Designing a small binder for a ChrR-like cupin domain

The target is a ChrR-like cupin domain-containing protein from Alphaproteobacteria. The site spans beta strands carrying H26, L28, D38, K59, L61, L63 and F88, together with loop residues between T4 and I12 — positions numbered along the target.

The binder is a helical miniprotein of 67 residues. All structures and binding changes here are computational predictions, not measurements. Every change is made in the binder and compared with the reference, the best design so far.

Target sequence: MTETYRFDDRTIAWKPFAGFEGLYYHLLSVDHDAQVVDMLMKFDPHAECVPHRHVGPTKTLVLQGEHSLYDPVPDHGPANTTRRASGFGANRGDETHIEGGGADGAIILLMMTARDGVVYEILGADGGVERRITLDDFQRGLEKQQRDGRTRQRVQQ

Starting binder: MIDVKDFKGATKEEIIEMLLDFAVRRPPPKDSPYKKELKKIGLLKYIIELAEKVYDEYQKEQEEKKQ

1. Q: R26, in a loop, has no steady contact, and L50, in helix 3, rests on target A85 and S86. What do R26Y and L50Y do? A: Predicted affinity decreases sharply, and no reliable pose emerges. A rigid ring may fit poorly at position 50, but either change could be responsible.

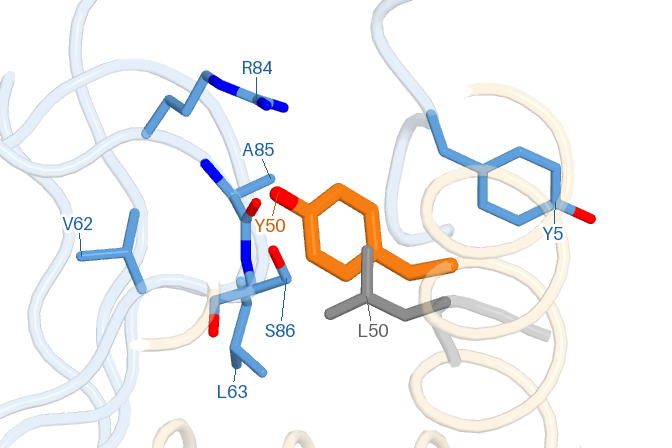
L50Y, laid onto the earlier pose near target Y5, L63 and S86, with the old side chain gray, the new one orange and target residues blue. These views use one predicted model apiece and draw its polar contacts as dashes; the text follows the consensus of the predictions, so the two can differ.

2. Q: In helix 3, L43 contacts target F7, L63 and L109, while Y46 lies against target R6, F7 and L63 and hydrogen-bonds to the backbone. How do L43I and Y46K fare? A: They are predicted to be strongly deleterious. The binder finds no dependable placement, plausibly because lysine cannot reproduce tyrosine's ring packing, though isoleucine's branching may also matter.

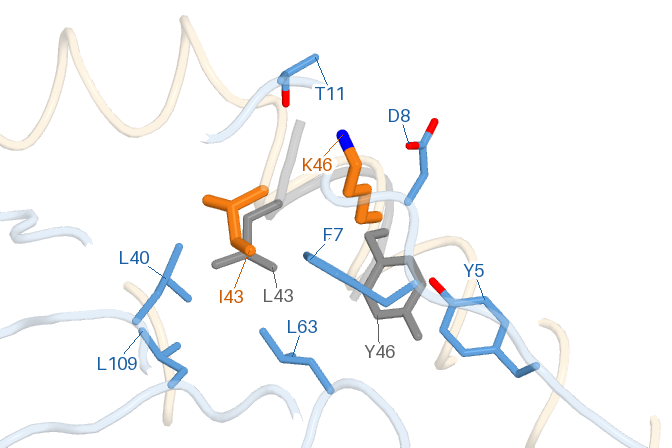
Y46K and L43I near target F7, L63 and L109.

3. Q: Loop residue G42 grazes target F7, beside the patch Y46 occupies. What follows from G42M with Y46W? A: The pair is computed to be unfavorable. The binder adopts a different pose in which neither new residue keeps steady contact. Tryptophan may be too bulky, or the loop may need glycine's flexibility.

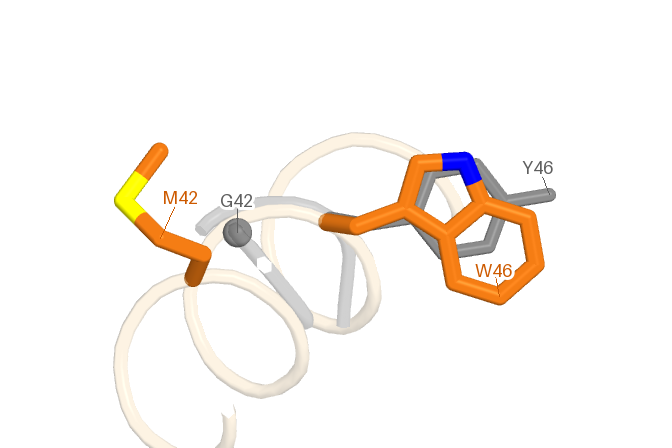
Y46W and G42M, with the old binder laid onto the new pose and no target residue near enough to draw.

4. Q: I2 touches target F88, and F22, in helix 1, covers target K59, T60, L61 and F88. What about I2M and F22M? A: Together they are predicted to be neutral, and the reference stays. M2 loses contact, but M22 reaches target L109 and M111, and binder D21 gains a salt bridge to target K59. Gains and losses seem to cancel.

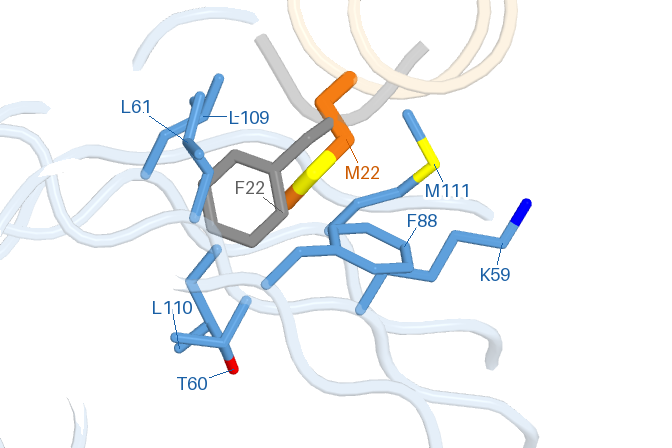
F22M near target K59, L61, F88 and M111, with the old binder laid onto the new pose.

5. Q: Y34, in helix 2, lies on target L28, S29 and D38, and F22 still sits by target L61 and F88. What happens with F22M and Y34S? A: Predicted affinity decreases, with no trustworthy pose. Since F22M was tolerated in design 4, suspicion falls on serine, probably too short to cover tyrosine's patch.

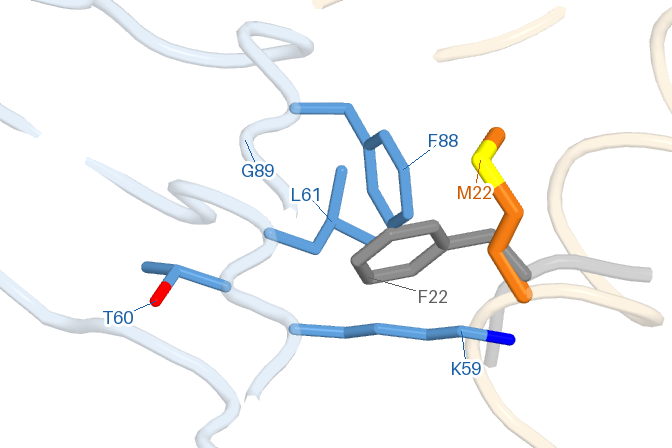
F22M near target K59, L61 and F88.

6. Q: L50 contacts target A85 and S86. What does L50M do alone? A: It is predicted to boost binding and becomes the reference. M50 keeps target S86 and adds Y5, L61 and L63. Its longer, flexible chain apparently reaches hydrophobic surface that leucine misses, outweighing some packing lost by binder L19 and L43.

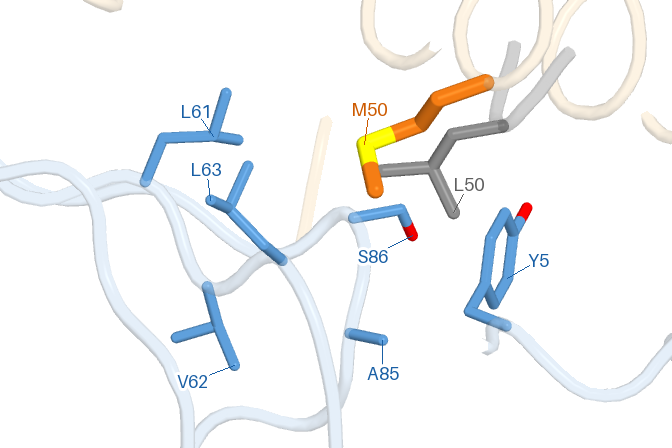
L50M among target Y5, L61, L63 and S86.

7. Q: In helix 2, E37 hydrogen-bonds to target H26, and I41 leans on target I12. How do E37K and I41A compare? A: They are predicted to diminish binding. K37 lies against target H26 and L28 without the hydrogen bond, and A41 only brushes the target loop. Either loss could account for the result.

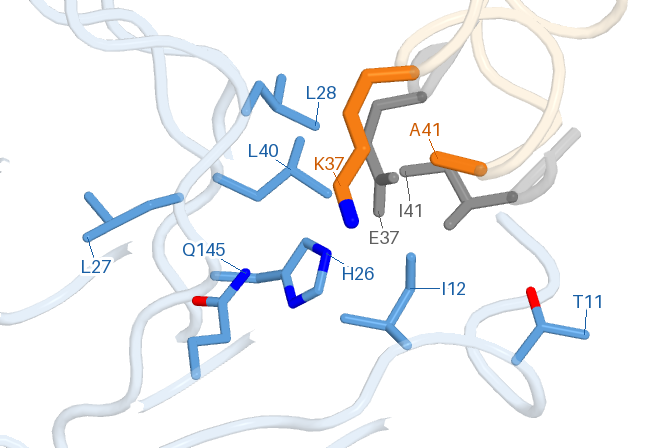
I41A and E37K near target I12, H26 and L28.

8. Q: K53, in helix 3, rests against target Y5. Does K53T matter? A: The change is computed to be neutral and is not kept. Threonine also packs against Y5, suggesting that this contact needs neither a long chain nor a positive charge.

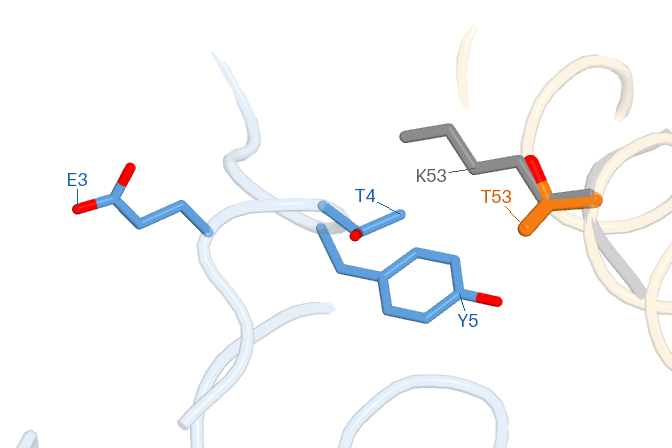
K53T beside target E3, T4 and Y5.

9. Q: F22 now touches target F88 and bonds to K59 through backbone, while Y46 bonds to the backbone of target R6 and L63. What comes of F22V with Y46E? A: The pair is predicted to be strongly deleterious, leaving no credible pose. Glutamate would put a charge against hydrophobic target F7 and L63, a likely cost, although valine's share is not isolated.

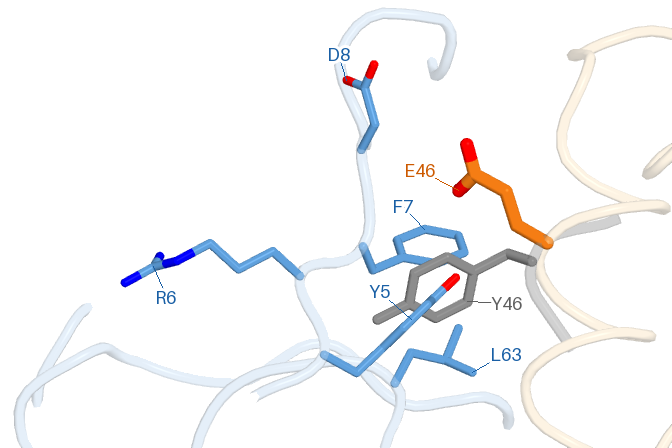
Y46E near target R6, F7 and L63.

10. Q: A23, in helix 1, touches target L61, and loop residue P28 has no steady contact. What do A23W and P28T bring? A: Predicted affinity increases, and both join the reference. W23 spans target L61 and F88, while T28 makes no lasting contact. The larger hydrophobic face is the likelier cause, though replacing proline could also affect the loop.

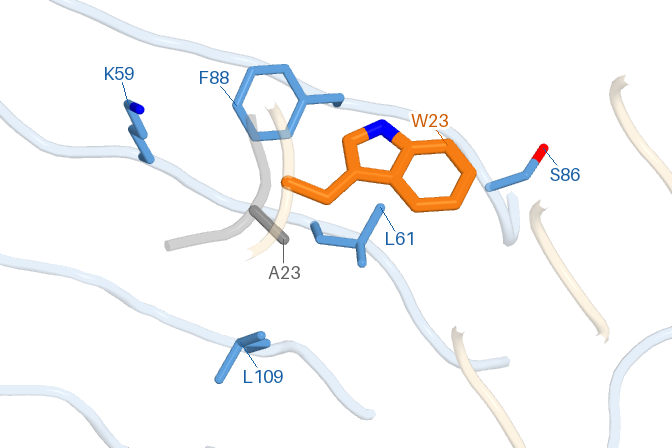
A23W near target K59, L61 and F88.

11. Q: Y46 packs against target Y5, R6, F7 and L63 and keeps its backbone hydrogen bonds. What is the effect of Y46R? A: It is computed to be highly unfavorable. Arginine retains only target F7, and binder K53 loses its bond to the backbone of target T4. This single change suggests that a long, charged chain cannot replace the phenol ring.

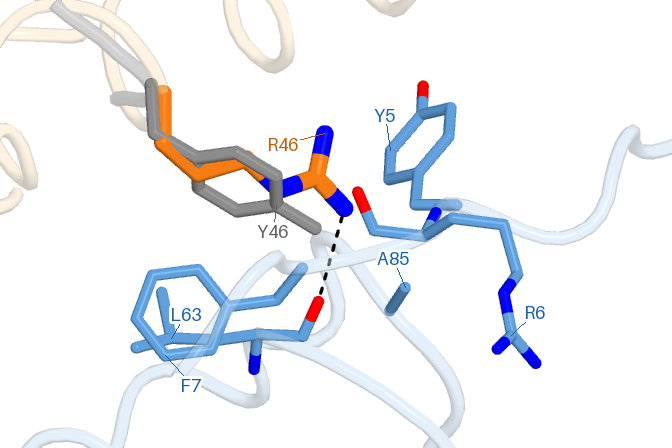
Y46R near target R6, F7 and L63.

12. Q: W23 covers target L61 and F88, and Y34 covers target L28, S29 and D38. How does W23M with Y34L fare? A: The design is predicted to diminish binding. M23 trades target F88 for L109 and M111, L34 lets go of target S29, and binder E37 loses its bond to target H26. The smaller side chains may fill the interface less well, but their effects cannot be separated.

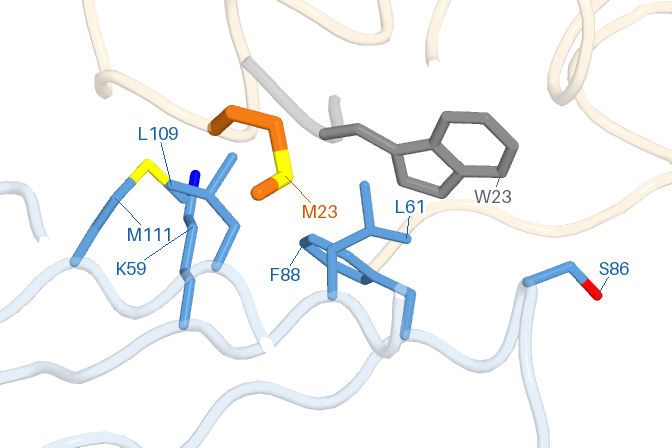
W23M near target L61, F88, L109 and M111.

13. Q: L38, in helix 2, skims target L28, while M50 sits among target Y5, L61, L63 and S86. What about L38Y and M50F? A: Predicted affinity falls steeply. The pose shifts, Y38 has no stable contact, and F50 moves away from target Y5 toward F88. Binder W23 and Y34 both lose packing. As in design 1, a ring at position 50 may displace the binder, though neither design tests it alone.

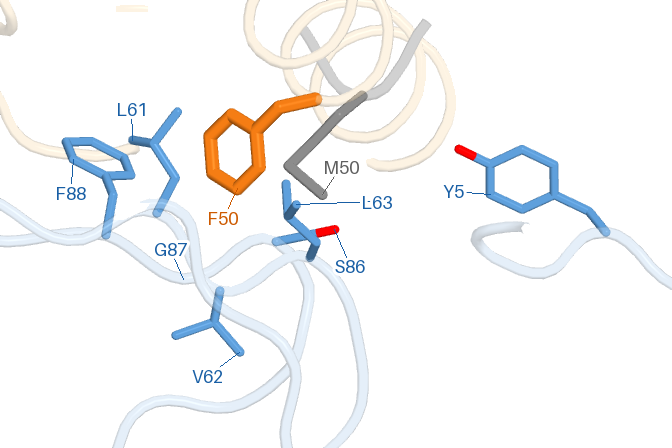
M50F near target L61, L63, S86 and F88.

14. Q: Y34 contacts target L28, S29 and D38, and M50 reaches target L61 and L63. What do Y34S and M50L do together? A: They are predicted to be severely deleterious. In a shifted pose, S34 hardly reaches its patch and L50 misses target L61 and L63. This reverses the gain of design 6 and probably weakens another part of the interface as well.

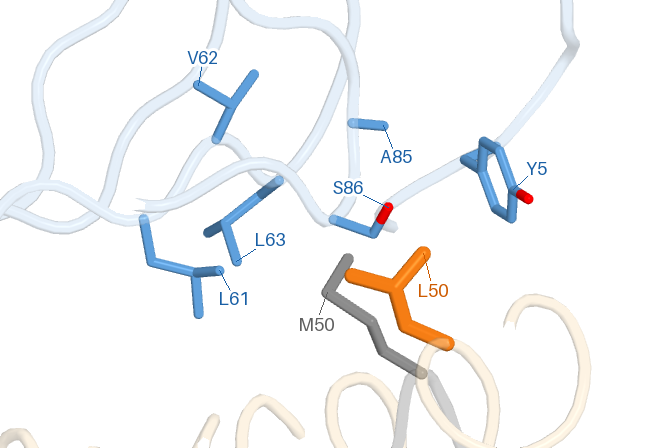
M50L near target Y5, A85 and S86.

15. Q: Neither L19, in helix 1, nor K60, in helix 3, touches the target steadily. What results from L19F and K60F? A: The pair is predicted to be beneficial and is carried forward. F19 still lacks steady contact, and F60 just grazes target M1. Elsewhere, binder F22 and W23 gain packing on target K59, while other contacts fade. The contacts do not clearly explain the improvement.

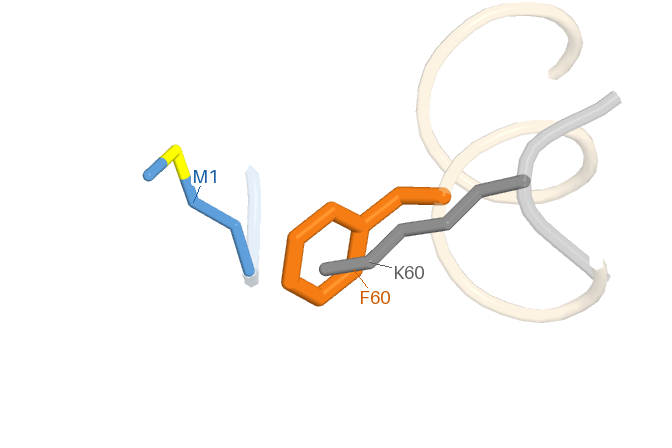
K60F near target M1.

16. Q: Y46 lies on target R6, F7 and L63, hydrogen-bonded to the backbone of R6 and L63. What does Y46F do? A: Predicted affinity decreases. Phenylalanine preserves the ring packing but not the hydrogen bonds, and binder M50 loses target L63. Since only a hydroxyl is removed, that group appears to help hold helix 3 in place.

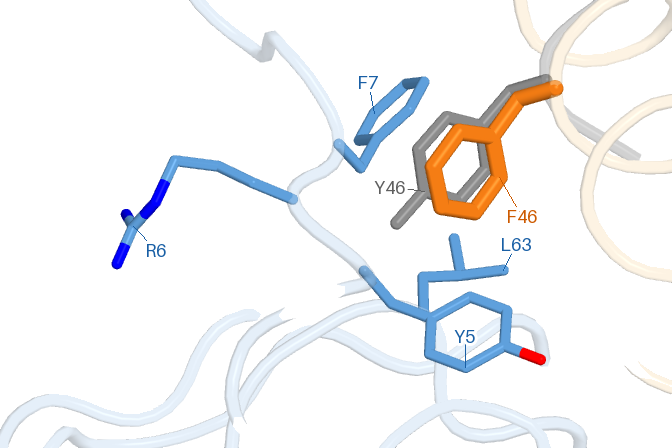
Y46F among target Y5, R6, F7 and L63.

17. Q: F22 now contacts only target K59, and Y34 packs against target L28, D38 and M111. How do F22V and Y34R fare? A: They are computed to be favorable, and both enter the reference. R34 lies along target L28 and S29 and forms a salt bridge with D38. V22 scarcely touches target K59, while binder M1 settles onto target K59, F88 and G89. Arginine plausibly supplies the reach and charge that serine and leucine lack, though the rearrangement at M1 may contribute.

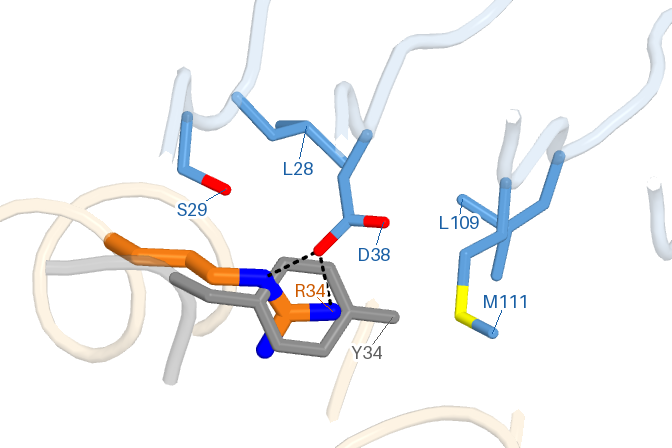
Y34R near target L28, S29 and D38.

18. Q: E37 hydrogen-bonds to target H26. What happens with E37A? A: It is predicted to diminish binding. Alanine touches target L28 but cannot make the bond, and binder M1 loses its packing around target F88. Together with design 7, this suggests that the polar link to H26 is worth keeping.

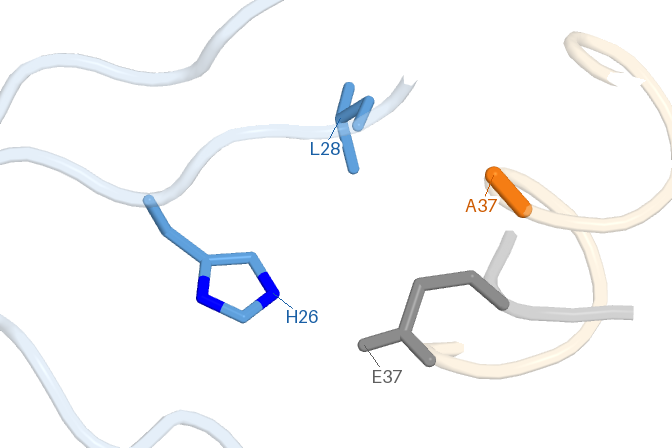
E37A near target H26 and L28.

The best design overall is design 17, which carries L19F, F22V, A23W, P28T, Y34R, L50M and K60F. It has a confidently modelled interface and is predicted to bind far better than the start.

Final binder: MIDVKDFKGATKEEIIEMFLDVWVRRPTPKDSPRKKELKKIGLLKYIIEMAEKVYDEYQFEQEEKKQ

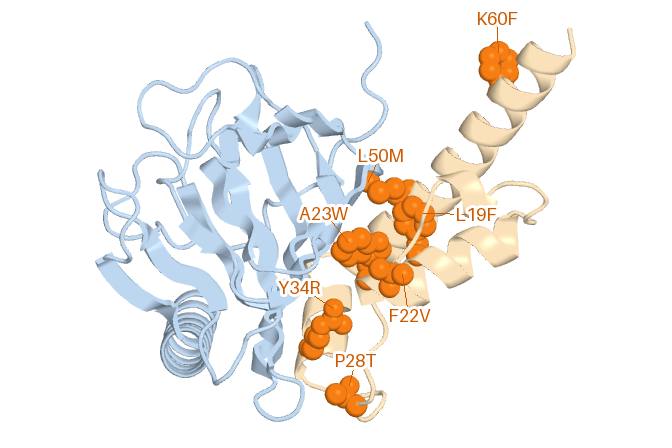
The final complex, with the target pale blue, the binder pale orange and side chains that differ from the start as orange spheres.

What does this target want from a binder? Above all, the predictions favor tyrosine at binder position 46, with its ring against target F7 and L63 and its hydroxyl available to the target backbone. Every replacement tried there belongs to a poorer design. They also favor flexible methionine at 50, reaching target Y5, L61 and L63, and, less certainly, tryptophan at 23 over target K59 and L61. Binder I41 and L43 add hydrophobic cover on target I12 and F7.

On the polar side, the predictions favor glutamate at 37 for target H26 and a long side chain at 34, with arginine pairing with target D38, as binder R26 also does in the final model. Positions 22 and 53 appear more tolerant. The things to avoid are charge or a missing hydroxyl at 46 and loss of the hydrogen-bonding group at 37. On the weaker evidence of paired changes, aromatic rings at 50 and short side chains at 34 are also disfavored.